# Reading a minibinder interface on a copper ion binding protein

The binder covers a patch of β-strands and neighbouring loops on a copper ion binding protein from Actinomycetes. This surface mixes small and hydrophobic side chains with acidic groups, an aromatic ring and exposed backbone.

Target sequence, possibly one domain of the protein: MRGVRNRLPGRIVEPPSAASSTAPPSGTSQSLTITIKDFGYQGPVSVSPGAKITVKNEDTQAHTVTSDDGKAFDAAVDGAGGTVQFTAPTTPGSYPYHCAYHSNMHGTLVVK

Starting design, a helical minibinder of 69 residues: SEAEARLRKALKEGAPYEEVKDKYADYKKDIKDMADRGEIPSPEQQKLRTHASKNLQSLKENGKPLPPQ

Co-folded model of the target and the binder:
């Protein structure tokens, strides 16, 4: 009866599961980028007063970062890799915001 | 719409900050009314909002309008 040859070489190719790389972290040089992807906002938890914030849209659809009060900020960005900058409020506080086109998209910008 | 046409005209003519801001405010109200009806603005309306938003930022920071699209 025959044997089964199971001479697989032991070369193990590990997929990089958490490739991790690292954005440079920092207390003051936090990434000041709001990334829009999959109809969601990804961005800093808090920013300094008057910080310049970059919005990077990774969806194919256009979006906005529009403060709920309608006054503090309003940044519209085209789809397919569009970018825009806006200036954070100078008054410390919590600023909820939304997309003017997609009512289920919400985020909050904290200025401290 | 009338707000859309006025905003397009102000942007094309390189109107000053306060005029573009006024026309953009009227336009944003139209977009909000569409959203309240469950409507999504057309791609052309979305591009207009992006152009207006960037134009106002340029006027505020640099004193110069962006060129029309």

In the starting model, binder helix 3 lies against the target's strand residues Asp74 to Val77 and Thr83 to Gln85. Helix 2 also reaches Asp74, and both helices meet the target's loop residue Tyr101. All structures and binding outcomes here are computational estimates, not measurements. Every replacement is made in the binder, and each variant is compared with the baseline, the best design up to that point.

## 1. Ala35Ile, Pro43Asp and Gln46Met

Once these replacements are made, the predicted interaction with the target is strengthened. In helix 2, Ala35 only grazes target Ala100, whereas the larger Ile35 reaches target Tyr101. In helix 3, Met46 lies against target Ala62 and Tyr101 as glutamine does, and position 43 has no lasting contact either way. More hydrophobic cover for the ring is a plausible cause, though no single replacement can take the credit. All three enter the baseline.

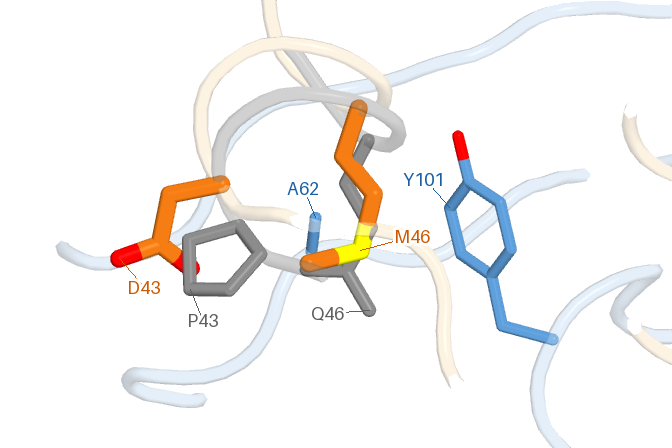
Gln46Met and Pro43Asp with target Ala62 and Tyr101, showing old side chains in gray, new ones in orange and target residues in blue. Each close-up shows one of several predicted models, with close polar atoms joined by dashes; the description keeps to bonds found in a majority of the models.

## 2. Arg49Tyr, Leu59Trp and Lys60Glu

Against the baseline, this variant is at a large disadvantage in predicted binding, and it cannot be placed reliably on the target. Baseline Arg49 forms a salt bridge with target Asp74 and rests against Ala76 and Tyr101, while its helix 3 neighbours Leu59 and Lys60 make little or no contact. Losing the arginine's charge is the likeliest, but unisolated, cause.

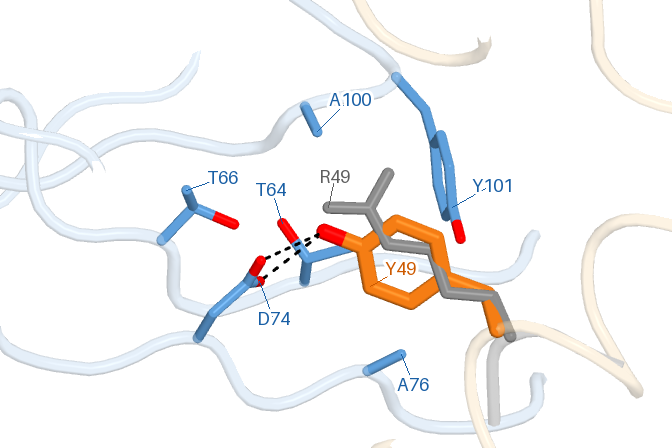
Arg49Tyr with target Thr64, Asp74, Ala76 and Tyr101.

## 3. Lys28Ile and Ile31Pro

With this pair in place, the target is expected to be engaged far worse, and no dependable binding arrangement emerges. Baseline Lys28 pairs with target Asp74, and Ile31 brushes target Tyr101. Isoleucine cannot form the salt bridge, and proline may distort helix 2. Either could account for the loss.

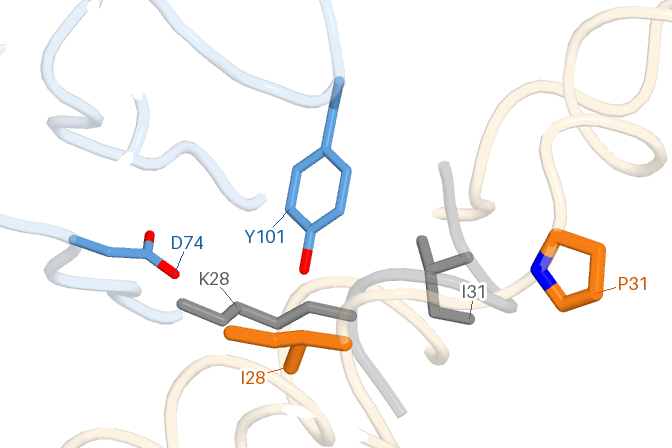
Lys28Ile and Ile31Pro overlaid on the baseline pose, with target Asp74 and Tyr101.

## 4. Tyr24Arg

Tyr24Arg gives a large loss in predicted affinity and leaves the binder's position uncertain. Tyr24, in helix 2, hydrogen-bonds to target Asp74. Arginine might seem a natural partner for aspartate, but binder Lys28 and Arg49 already supply positive charge there. The site apparently suits a neutral hydroxyl held on a rigid ring.

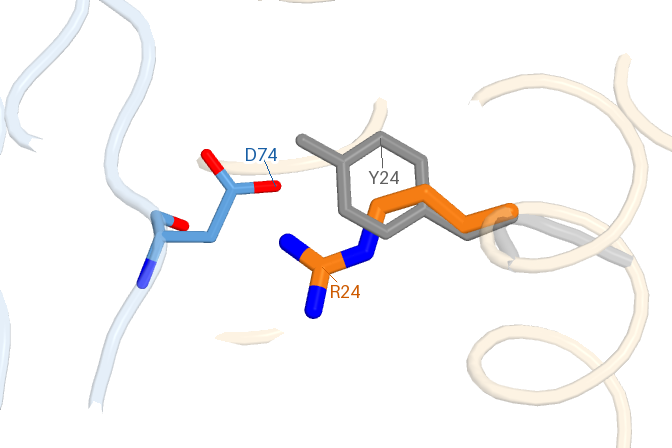
Tyr24Arg overlaid on the baseline pose, with target Asp74.

## 5. Ser53Tyr

The Ser53Tyr variant is predicted to bind more avidly than the baseline. Ser53, in helix 3, touches target Ala76 and hydrogen-bonds to its backbone. Tyrosine instead lies across target Asp74, Ala75 and Val84 and bonds to the backbone of Gln85.

Elsewhere, binder Ile31 settles against target Tyr101 and binder Gln57 gains a bond to the Gln85 backbone, while binder Lys54 loses its bond to the backbone of target Thr83. The ring probably helps by spanning both strand segments while keeping a polar tip. Tyr53 joins the baseline.

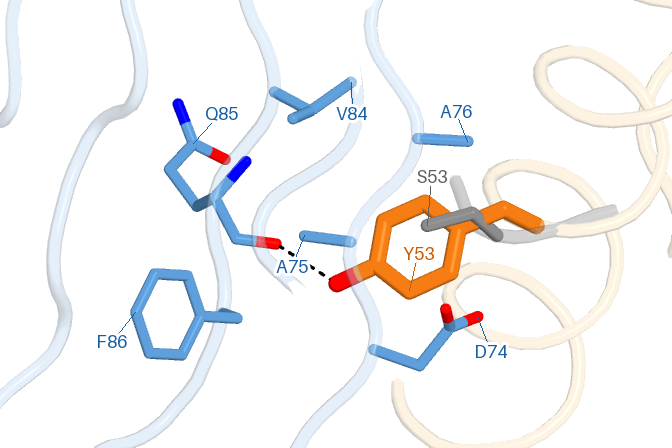
Ser53Tyr with target Asp74, Ala75, Ala76, Val84 and Gln85.

## 6. Tyr24Phe, Ile35Tyr and Glu61Gln

Introduced together, these replacements severely impair predicted binding, and the modelled complex is unreliable. Phenylalanine lacks the hydroxyl that Tyr24 offers target Asp74. Tyrosine adds bulk where Ile35 meets target Tyr101, and glutamine removes the charge that pairs Glu61, in helix 3, with target Lys52. Their separate costs are unknown.

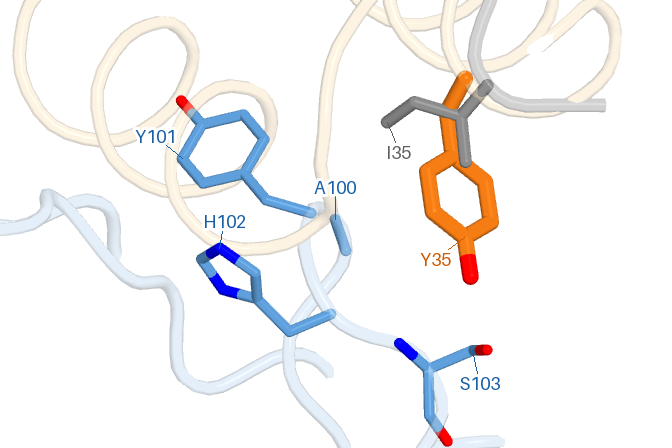
Ile35Tyr overlaid on the baseline pose, with target Ala100, Tyr101, His102 and Ser103.

## 7. Lys23Ala and Ile40Glu

Once these replacements are made, the modelled interaction is undermined. Neither position 23 in helix 2 nor position 40 in the following loop holds a lasting contact with the target, before or after. The contacts do not explain the loss, though the binder's greater negative charge could matter near an acidic patch.

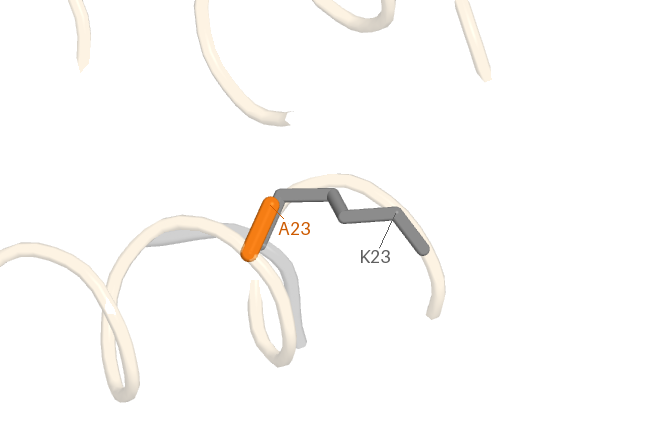
Lys23Ala, with no target residue close enough to be drawn.

## 8. Met46Leu, Tyr53Trp and Gln57Glu

In predicted binding, the baseline has a large advantage over this variant. Leu46 retains the contacts with target Ala62 and Tyr101. Trp53 spreads onto target Ala76 and Phe86, but bonds to the backbone of Asp74 in place of Gln85. Glu57 also gives up its bond to Gln85, and binder Thr50 leaves target Val77. Broader coverage by the ring apparently fails to offset the other changes.

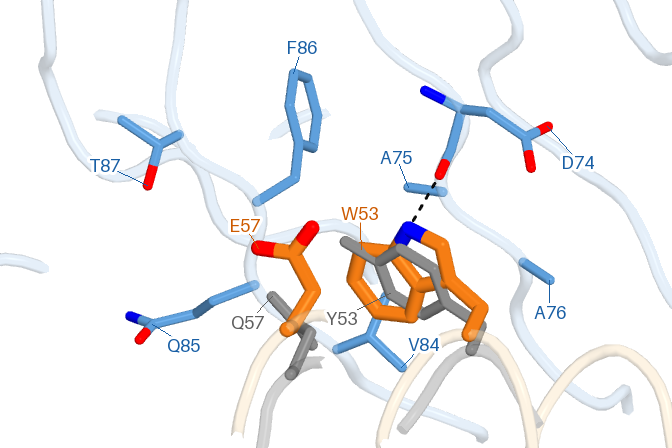
Tyr53Trp and Gln57Glu with target Asp74, Ala76, Val84, Gln85 and Phe86.

## 9. Tyr53Asn

With Tyr53Asn in place, the target is predicted to be engaged far worse. Asparagine bonds to the backbone of target Asp74 and Ala76 and touches Ala75 and Ala76, but no longer reaches Val84 or Gln85. As with serine, hydrogen bonds to the nearer strand seem a poor substitute for tyrosine's reach.

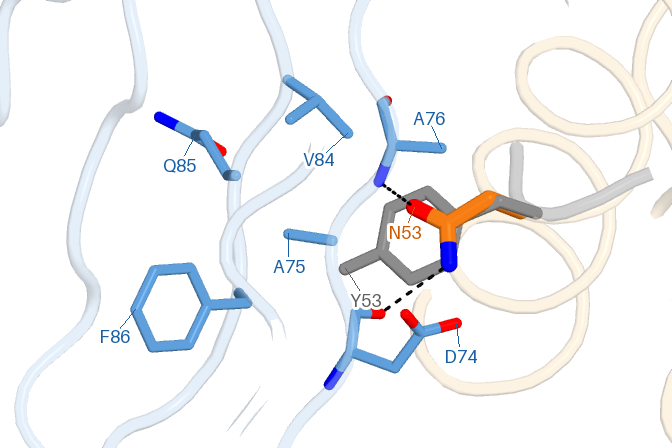
Tyr53Asn with target Asp74, Ala75, Ala76, Val84 and Gln85.

## 10. Val20Leu and His51Trp

This pair yields a gain in computed affinity. Neither position 20 in helix 2 nor position 51 in helix 3 has a persistent target contact with either side chain, so the interface offers no direct explanation. The larger hydrophobic residues might steady the binder's own fold, but that is conjecture. Both are carried into the baseline.

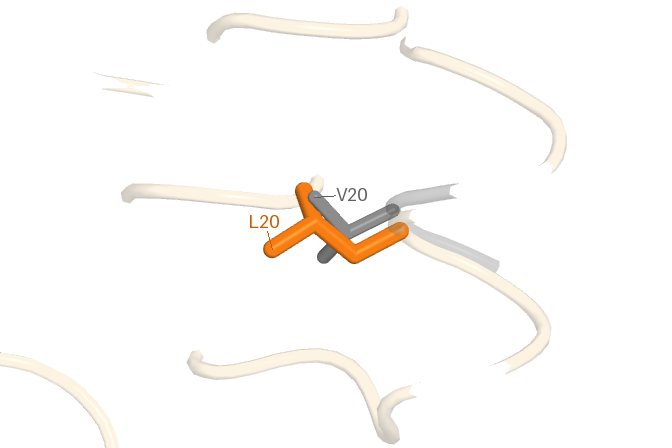
Val20Leu, with no target residue near enough to be shown.

## 11. Lys47Glu

The Lys47Glu variant is expected to bind far less avidly than the baseline. Both side chains, in helix 3, only skim target Asp78. Charge acts beyond direct contact, however, so trading attraction to that aspartate for repulsion is a reasonable explanation.

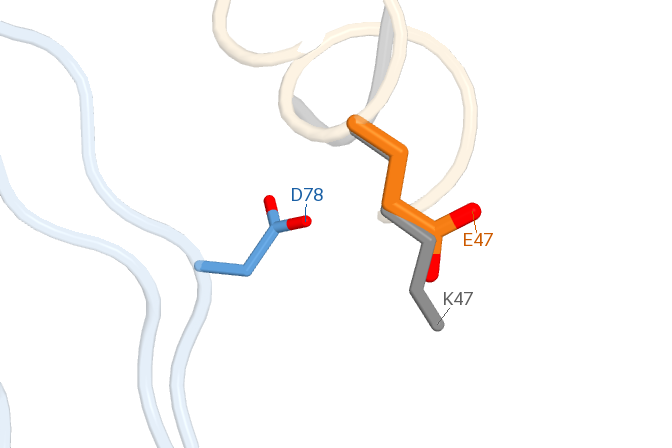
Lys47Glu with target Asp78.

## 12. Tyr24Gln, Pro41Tyr and Tyr53Phe

When introduced into the binder, this set greatly impairs predicted binding. Gln24 loses the hydrogen bond to target Asp74. Phe53 still covers target Asp74, Ala75 and Val84 but has no hydroxyl for the Gln85 backbone, and binder Arg49 slips off target Ala76. In the loop, Tyr41 keeps proline's contact with target Tyr101 and adds a bond to its backbone. The lost hydroxyls at 24 and 53 may outweigh that addition.

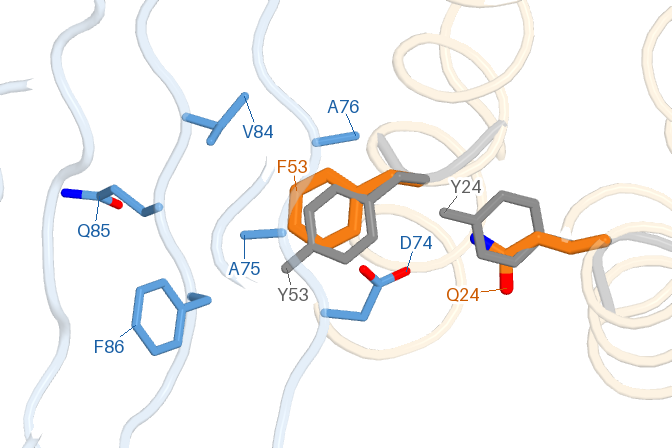
Tyr53Phe and Tyr24Gln, with the baseline overlaid on the variant's pose, beside target Asp74, Ala75, Val84 and Gln85.

## 13. Met46Ile

Once Met46Ile is made, the predicted interaction is badly undermined. Isoleucine keeps target Tyr101 but loses Ala62, while contact with target Ala76 passes from binder Arg49 to Tyr53. Hydrophobicity alone is evidently insufficient here. The shorter, β-branched side chain probably cannot span the site as flexible methionine does.

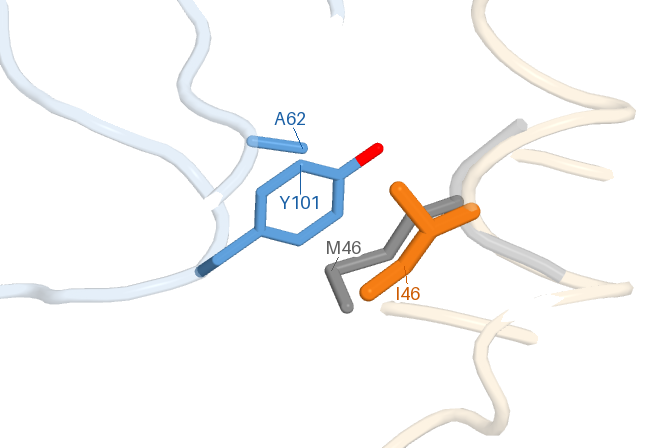
Met46Ile with target Ala62 and Tyr101.

## 14. Met46Gln, Arg49Tyr and Tyr53Asn

The predicted comparison goes to the baseline by a wide margin. Gln46 keeps target Ala62 and Tyr101, adding a backbone hydrogen bond with the latter. Tyr49 extends to target Thr64 and Ala100, but exchanges the Asp74 salt bridge for a hydrogen bond. Asn53 again falls short of target Val84 and Gln85, and binder Lys54 also leaves Val84. Tyr53Asn is very costly on its own, so this result says little about its companions.

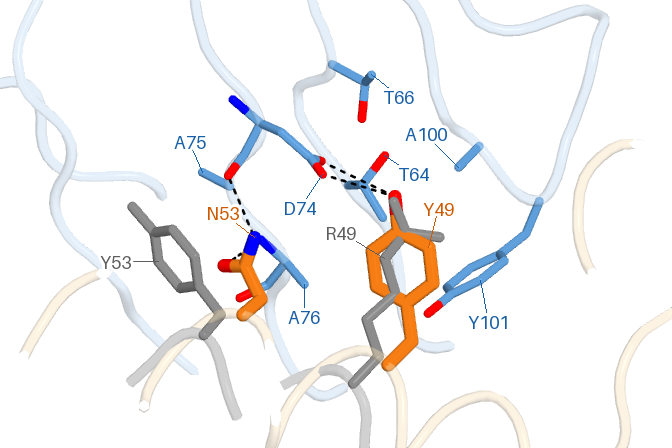
Arg49Tyr and Tyr53Asn with target Thr64, Asp74, Ala75, Ala76, Ala100 and Tyr101.

## 15. Lys28Glu, Ile31Met and Arg49Met

With these replacements in place, predicted engagement is far worse, and the binder finds no convincing position. In the baseline, Lys28 and Arg49 form salt bridges to target Asp74, and Ile31 rests on target Tyr101. Removing both positive charges and putting a carboxylate near Asp74 probably matters more than the conservative change at 31.

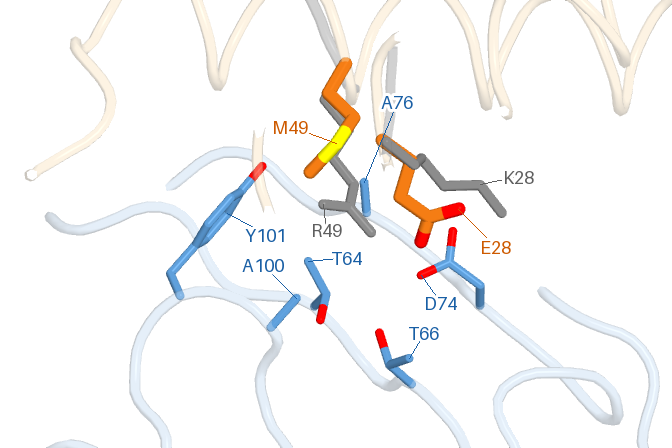
Arg49Met and Lys28Glu overlaid on the baseline pose, with target Thr64, Asp74, Ala76 and Tyr101.

## 16. Lys47Met and Glu61Ala

This variant shows a large loss in computed affinity. Met47, like lysine, only grazes target Asp78, but it carries no charge. Ala61 gives up the salt bridge to target Lys52. The result fits a role for complementary charges at the edges of the interface, without revealing which position matters more.

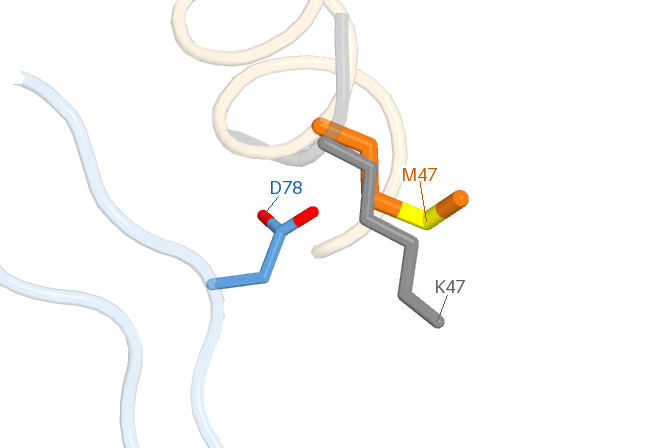
Lys47Met with target Asp78.

## 17. Tyr24Lys, Pro41His and Gln57Ser

This variant is predicted to bind far less avidly, and its placement on the target is doubtful. In the baseline, Tyr24 bonds to target Asp74, Pro41 rests against target Tyr101, and Gln57 now only brushes target Gln85 and Phe86. The loss echoes Tyr24Arg, another positive residue at 24, although the other replacements may contribute.

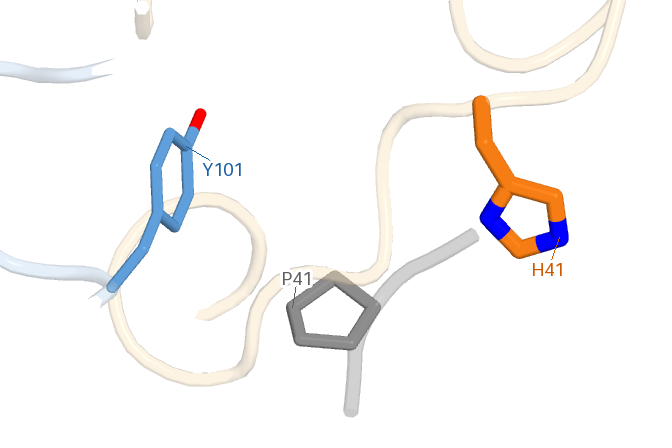
Pro41His overlaid on the baseline pose, with target Tyr101.

## The resulting design

The best design overall is variant 10, which carries Val20Leu, Ala35Ile, Pro43Asp, Gln46Met, His51Trp and Ser53Tyr. It is predicted to bind far better than the starting design, and its interface is modelled with confidence.

Final sequence: SEAEARLRKALKEGAPYEELKDKYADYKKDIKDMIDRGEIPSDEQMKLRTWAYKNLQSLKENGKPLPPQ

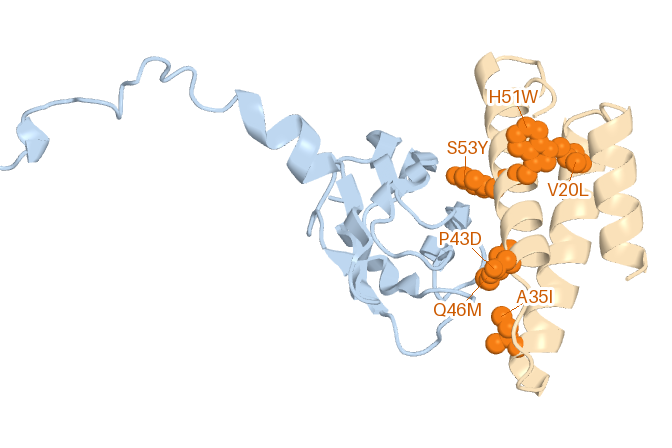
The whole final complex, with the target in pale blue, the binder in pale orange and side chains that differ from the start as orange spheres.

## What this target wants from a binder

The predictions favor surrounding target Asp74 with a tyrosine hydroxyl from binder position 24 and positive side chains from 28 and 49. Around target Tyr101 they favor nonpolar cover from binder Ile31, Ile35, Pro41 and Met46, with the flexible methionine also reaching target Ala62.

Along the strands, the preferred residue at binder position 53 is tyrosine, whose ring covers target Ala75 and Val84 while its tip reaches the Gln85 backbone. Binder Thr50 bonds to target Asp78 and binder Lys54 rests on target Val84, though neither is varied here. At the edges, the models favor binder Lys47 near target Asp78 and binder Glu61 opposite target Lys52.

The clearest things to avoid, each predicted to be costly on its own, are arginine at 24, isoleucine at 46, glutamate at 47 and asparagine at 53. Combined replacements also argue against proline within helix 2 and against removing the positive charges around target Asp74.